# Nanobody variants against a Streptomyces beta/gamma crystallin

The surface this nanobody covers on the Streptomyces beta/gamma crystallin consists mainly of beta strands and neighbouring loops, with a mix of polar, charged and hydrophobic side chains. All structures and binding outcomes here are computed rather than measured.

Target sequence: MRKNLKTLAMAASGLALALGGSTVAVAAPQGDVSTQVSCYDGASSFSKASGRHTTSVFKTSTRCNDINLKMGSSGRYVKVCFKLSSGSFDCQSDYKWAPSGSWKVIATNVRDFQEFVFFFQTTGSASGSYAA

Starting nanobody: QVQLQESGGGLVQAGGSLRLSCAASGSTFSTQTMGWYRQAPGKEREFVAAINGDGLTNYRDSVKGRFTISRDNAKNTVYLQMNSLKPEDTAVYYCAAKVRGYDYVSYYWGQGTQVTVSS

In silico complex, binder last:
């Protein structure tokens, strides 16, 4: 997992940096201090109904550089499809195995606020967490 | 190292408008995601708006349609146009710059500019 970041442990309870999803609370002193943010701390849950290949549309955040998936149900072959400004989708060519219970990078170096779906190889129901 | 300087805050009556500016130093501004956050007294800092290097934006739901973030890469400046201001918008507004590391992201913060909306 190349995106296990040093988490700045500033426990500003309930503060959320909602950059395209759930955020970890970030406390910054005045003006001349940086803070580091962990990708996985901002993970969101997902579920996909049986009978379809895709999740709903999600949007990448500033918290992560990649799109990451951790299956909560059984592992799945999955790829990312990016929603283009035209409304059509541009999909990765190959499926990747996303195991149950552990994080997998599905797409690397994705720009912030990019809309995407997970496209599963099979149509069975699926659930888990993503961080993007 | 990024340095950020906000300006444009002040006192305004409800329904009024303000335009915040954030001047950034750094040769990588044109590719950086820039954003605005705010913190009211006794509350936690919260996201307001952000814009990436390609111009894609994201907004806090409560400000959508009222606030517009924009950037001018020639001036290394990001703007927040705030319209239809409400007393709930009263806060110190902070400019932020995202800097990508290999295994992490970091945010650099400005000093903040006070916005006060009177009823």
């Amino acid at each position: 997992m190349r995106k296990n970041l040093k988490t700045l442990a500033m426990a500003a309870s309930g503060l959320a940096l909602a950059l395209g999803g759930s955020t970890v609370a970030v406390a910054a002193p005045q003006g001349d201090v940086s803070t580091q943010v962990s990708c996985y701390d901002g993970a969101s849950s997902f579920s996909k109904a049986s009978g379809r290949h895709t999740t709903s549309v999600f949007k990448t955040s500033t918290r992560c550089n990649d799109i990451n998936l951790k299956m909560g149900s059984s592992g799945r072959y999955v790829k990312v499809c990016f929603k283009l400004s035209s409304g059509s989708f541009d999909c990765q060519s190959d499926y990747k195995w996303a195991p149950s219970g552990s994080w997998k990078v599905i797409a690397t170096n994705v720009r912030d606020f990019q809309e995407f779906v997970f496209f599963f190889q099979t149509t069975g129901s699926a659930s888990g967490s993503y961080a993007a | 190292q990024v340095q950020l300087q906000e300006s444009g805050g002040g006192l305004v009556q409800a329904g009024g408008s303000l335009r915040l500016s954030c001047a950034a130093s750094g040769s990588t501004f044109s590719t950086q995601t820039m954003g605005w956050y705010r913190q009211a007294p006794g509350k936690e800092r919260e996201f307001v708006a952000a814009i990436n290097g390609d111009g894609l934006t994201n907004y806090r739901d409560s400000v959508k349609g009222r606030f517009t973030i924009s950037r001018d890469n020639a001036k290394n400046t990001v703007y927040l146009q705030m319209n239809s201001l409400k007393p709930e918008d009263t806060a110190v507004y902070y400019c932020a710059a995202k800097v990508r590391g290999y295994d992490y992201v970091s945010y650099y913060w400005g000093q903040g500019t006070q916005v006060t909306v009177s009823s």

Each trial mutates the reference, meaning the best design so far, and is judged against it. The first reference is the starting nanobody, which has no reliably predicted placement on the target.

## Trial 1: T57F and Y107D

On a quick pass, T57F with Y107D seems to hurt predicted binding. The mutations add a ring to CDR2 and replace one with a charge in CDR3. Neither design docks convincingly, so contacts cannot explain the result, and both mutations are dropped.

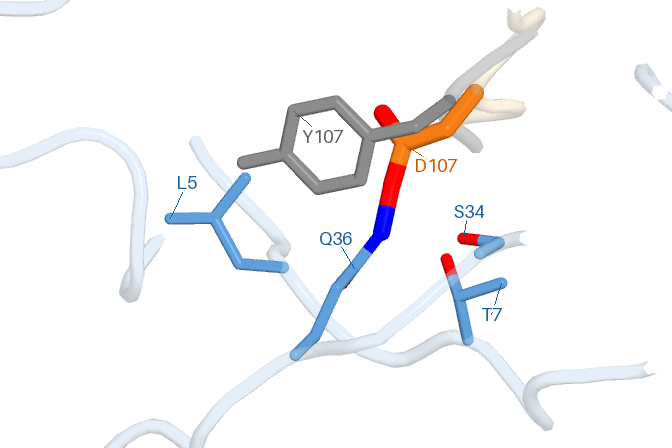
Y107D near target L5, T7, S34 and Q36, with the old binder overlaid on the new pose, the old side chain gray, the new one orange and target residues blue. In every panel, a dashed line is a polar contact in that particular model; the description keeps to bonds found in a majority of the models.

## Trial 2: Y107F

When introduced into this binder, Y107F improves predicted binding. The nanobody now has a defined pose, in which this CDR3 residue makes a backbone-to-backbone hydrogen bond with target T35 and rests against target V37 and T62. Removing the hydroxyl plausibly suits the ring to their methyl groups. Y107F is carried forward.

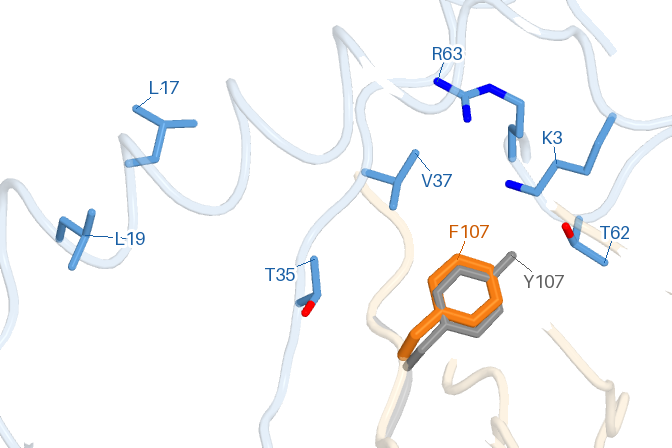
Y107F among target residues including T35, V37, T62 and R63.

## Trial 3: N58D and Y104D

Introduce N58D with Y104D and you get a decline in predicted binding. In CDR2, N58 hydrogen-bonds to target K59 and lies against it and target F113. In a different pose, D58 still touches F113 but forms a salt bridge with target R63. In CDR3, position 104 trades packing against target Q36 for a glancing contact with target N109. Either mutation could be responsible, and neither is kept.

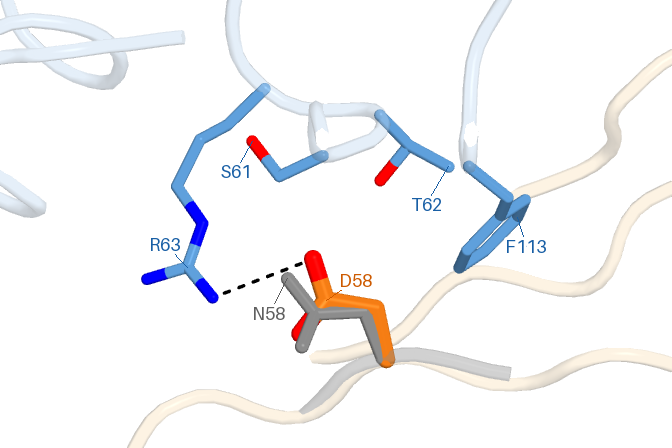
N58D near target R63 and F113, with the old binder overlaid on the new pose.

## Trial 4: T57M and F107A

From what the model says, T57M with F107A likely diminishes binding. The reference has a backbone hydrogen bond from binder T57 to target K59, while the variant has no dependable pose. Losing the ring that covers target V37 and T62 is a reasonable suspect, though T57M may contribute. The reference stands.

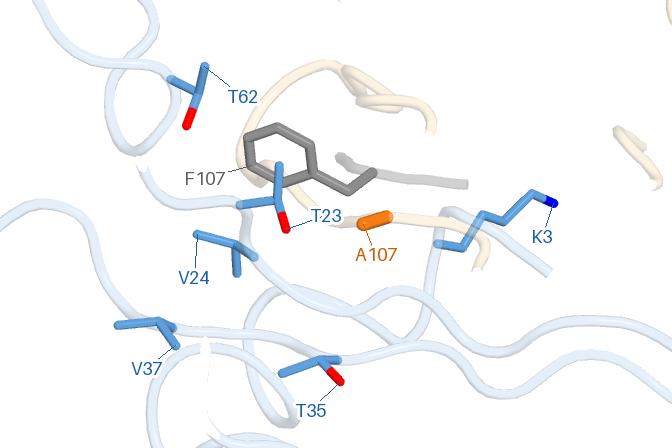
F107A with target residues including T35, V37 and T62.

## Trial 5: Y102N

Introduced into the reference, Y102N produces essentially no net change in predicted binding. This CDR3 tyrosine only grazes target N65, and asparagine finds no lasting partner. Some contacts elsewhere disappear, including the salt bridge from binder R100 to target D112, so contacts alone do not explain the tie. Y102 stays.

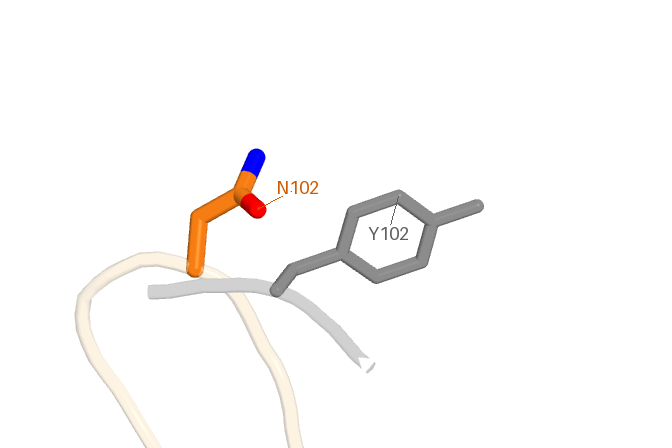
Y102N, with no target residue close enough to draw.

## Trial 6: K98R

A quick look at K98R suggests that it hurts predicted binding. In CDR3, K98 hydrogen-bonds to the backbone of target T62 and C64 and pairs with target D112. Arginine preserves the charge, yet no reliable pose remains. Its broad guanidinium group probably fits poorly where lysine's compact tip reaches all these partners. K98 stays.

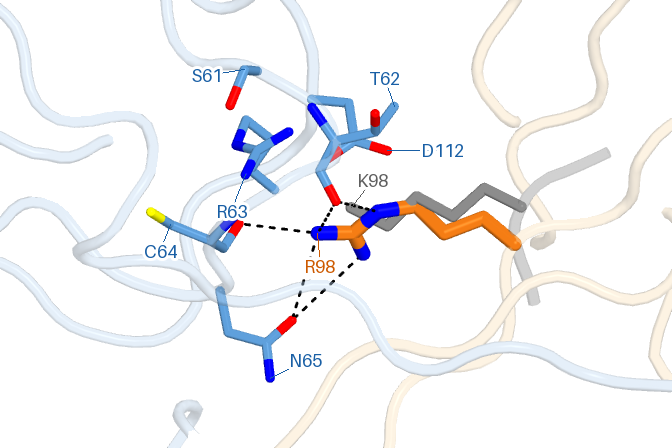
K98R beside target T62, C64 and D112.

## Trial 7: Y108I

In this binder, Y108I has no appreciable effect on predicted binding. The CDR3 tyrosine lies against target V33 and S34, whereas isoleucine contacts target D32, and binder R100 gains a hydrogen bond to target N65. The ring appears dispensable, but the reference is unchanged.

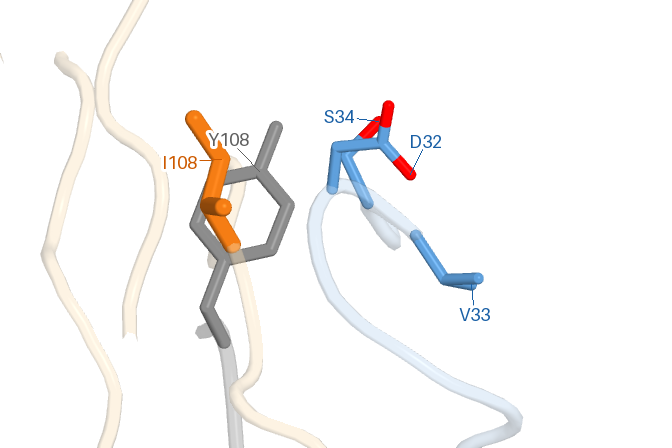
Y108I beside target D32, V33 and S34.

## Trial 8: N58Y

Introduce N58Y and you get a large decline in predicted binding. Asparagine's contacts with target K59 and F113 give way to a complex that cannot be placed with confidence. Tyrosine may simply be too bulky here, and it is not kept.

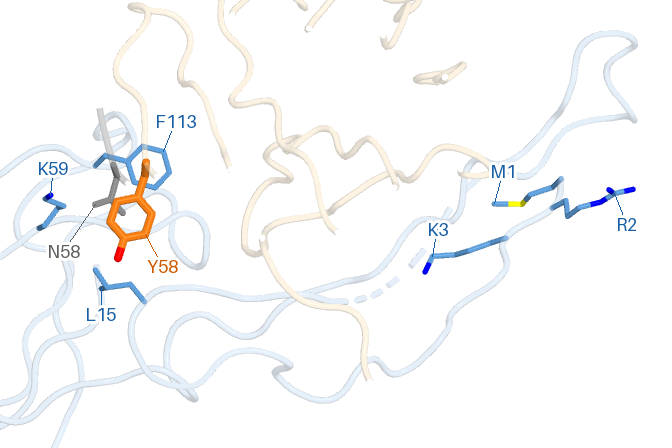
N58Y with target residues including K59 and F113.

## Trial 9: N58R and S106A

According to the model, N58R with S106A likely diminishes binding greatly. No credible pose remains. In the reference, S106 of CDR3 only brushes target S34, T35 and Q36, so a long cation beside target K59 is the likelier problem, although the pair leaves that unproven. Both are dropped.

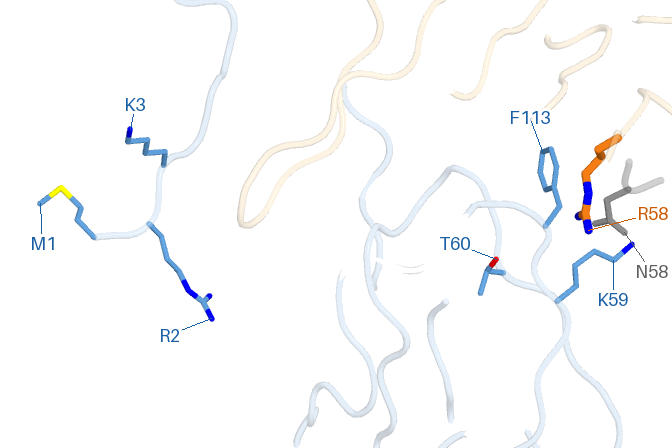
N58R with target residues including K59, T60 and F113.

## Trial 10: G101L

Introduced into the reference, G101L produces a gain in predicted binding. The CDR3 glycine has no persistent contact, whereas leucine makes a backbone hydrogen bond to target N65, and binder V105 now packs against target V37. Since leucine's contact uses its backbone, the benefit may come from shaping a flexible loop. G101L is carried forward.

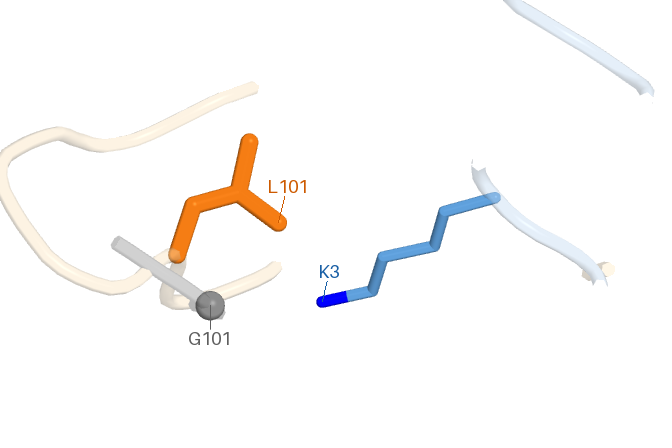
G101L with target K3.

## Trial 11: L101P

On a quick pass, L101P seems to hurt predicted binding badly. The bond to target N65 disappears and the pose shifts. Binder K98 and V105 lose their hydrogen bonds to the backbone of target C64 and V37 respectively, and binder Y104 leaves target Q36. Proline, with its constrained ring and missing amide hydrogen, probably distorts CDR3. L101 stays.

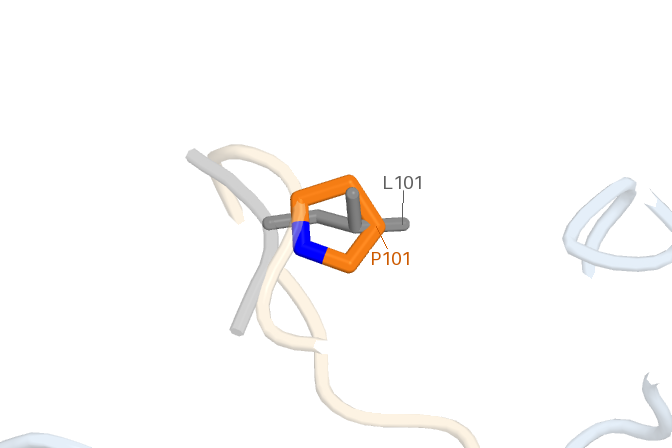
L101P, with the old binder overlaid on the new pose and no target residue near enough to draw.

## Trial 12: N58E

When introduced into this binder, N58E severely impairs predicted binding. Asparagine bonds to target K59 and touches target F113, while glutamate leaves no trustworthy pose. Its charge could complement K59, but extra length or the cost of burying a carboxylate may outweigh that. It is dropped.

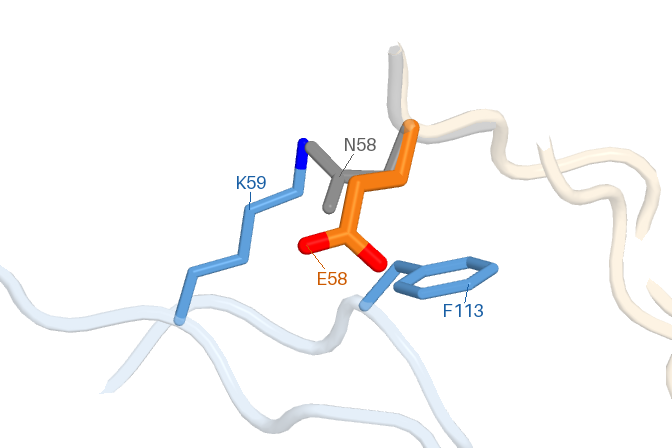
N58E near target K59 and F113, with the variant overlaid on the earlier pose.

## Trial 13: N58G and Y108N

Introduce N58G with Y108N and you get a large improvement in predicted binding. Both positions now make only light contact, 58 with target K59 and F113, and 108 with target V33 and S34. Binder T33 also loses contact with F113, and binder R100 loses its bond to the backbone of target N65.

In exchange the binder's framework engages: Y37 hydrogen-bonds to target T62, and F47 meets target F113. Glycine may make room for this fit, though the credit belongs to the pair. Both are carried forward.

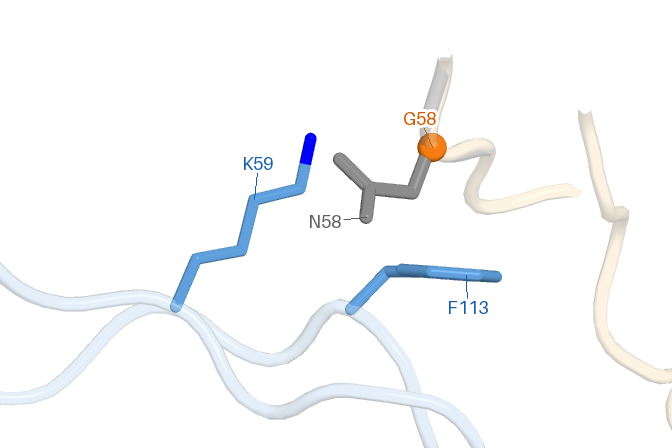
N58G near target K59 and F113, with the old binder overlaid on the new pose.

## Trial 14: T57I and R100Y

From what the model says, T57I with R100Y likely diminishes binding sharply. Position 57 retains its backbone bond to target K59. In CDR3, R100 hydrogen-bonds to target N65, N109 and the V110 backbone and forms a salt bridge with target D112, while tyrosine keeps only the packing against N65. The pose shifts, and binder W109 loses its backbone bond to target V33. Losing arginine's polar network is the likeliest cause, although it is not tested alone. Neither mutation is kept.

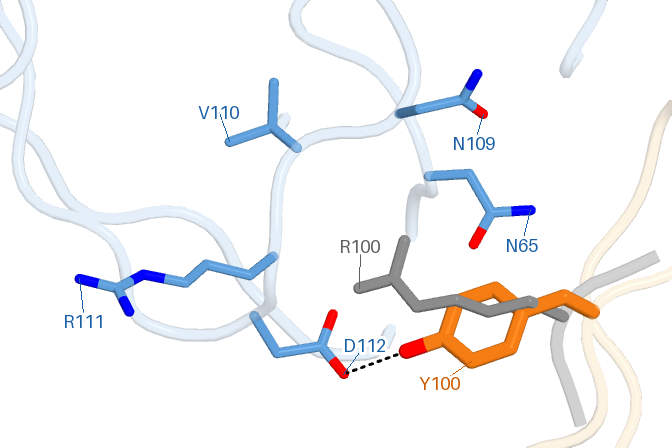
R100Y among target N65, N109, V110, R111 and D112.

## Trial 15: L101I and D103M

Introduced into the reference, L101I with D103M produces a loss in predicted binding. These CDR3 positions give up, respectively, the backbone bond to target N65 and faint contacts with target R2, L5 and K6. Isoleucine's branching may strain the loop, or the aspartate's charge may be missed near that basic helix. Both are dropped.

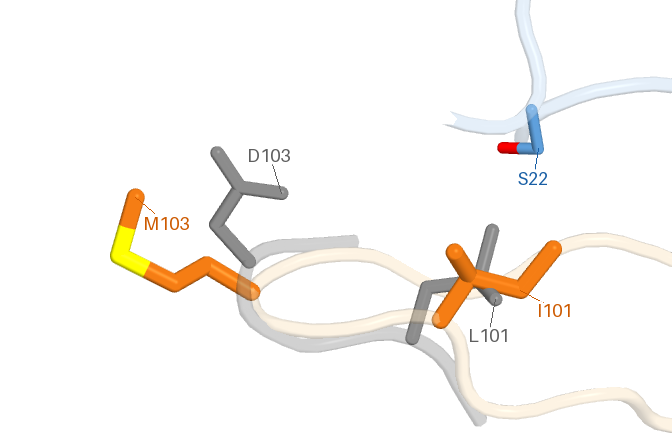
L101I and D103M with target S22, the old binder overlaid on the new pose.

## Trial 16: G58V

A quick look at G58V suggests that it hurts predicted binding. Valine presses against target F113, which glycine only skims, and the pose shifts. Binder T33 and N52 gain contact with F113, but the framework contacts of Y37 and F47 vanish, and binder L56 leaves target R111. This supports the idea that empty space at 58 lets the framework settle. G58 stays.

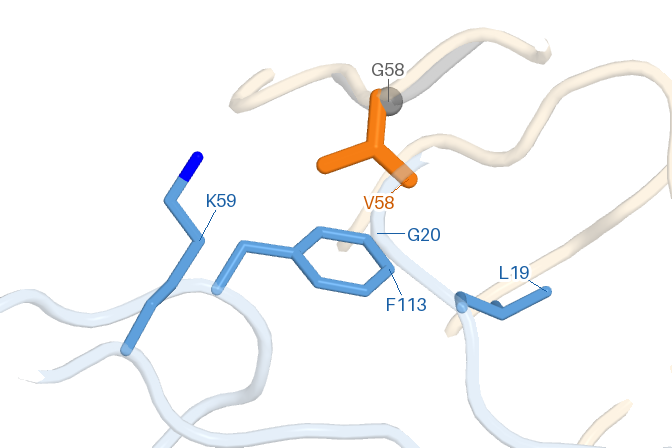
G58V near target K59 and F113, with the old binder overlaid on the new pose.

## What this target wants from a binder

The best design comes from trial 13. It carries N58G, G101L, Y107F and Y108N, has a confidently modelled interface, and is predicted to bind far better than the start.

Final nanobody: QVQLQESGGGLVQAGGSLRLSCAASGSTFSTQTMGWYRQAPGKEREFVAAINGDGLTGYRDSVKGRFTISRDNAKNTVYLQMNSLKPEDTAVYYCAAKVRLYDYVSFNWGQGTQVTVSS

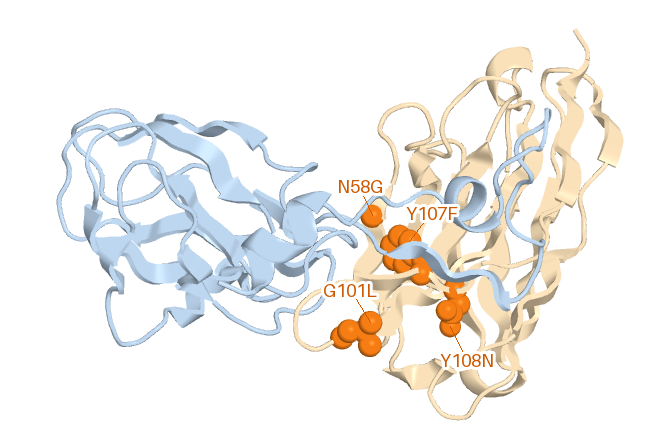
The final complex, with the target pale blue, the binder pale orange and side chains that differ from the start as orange spheres.

The predictions favor backbone pairing of binder V105, F107 and W109 with target V37, T35 and V33, with phenylalanine preferred to tyrosine at 107. They also favor lysine at 98 and probably arginine at 100, both pairing with target D112 and bonding to nearby loops. Leucine at 101 appears to support the backbone contact with target N65. Glycine at 58 suits a pose where binder F47, A50 and L56 gather around target F113. Binder positions 102 and 108 look more tolerant.

The predictions argue against bulky or charged residues at 58, arginine at 98 and proline at 101. Less certainly, since those mutations come in pairs, they also argue against removing the rings at 104 and 107.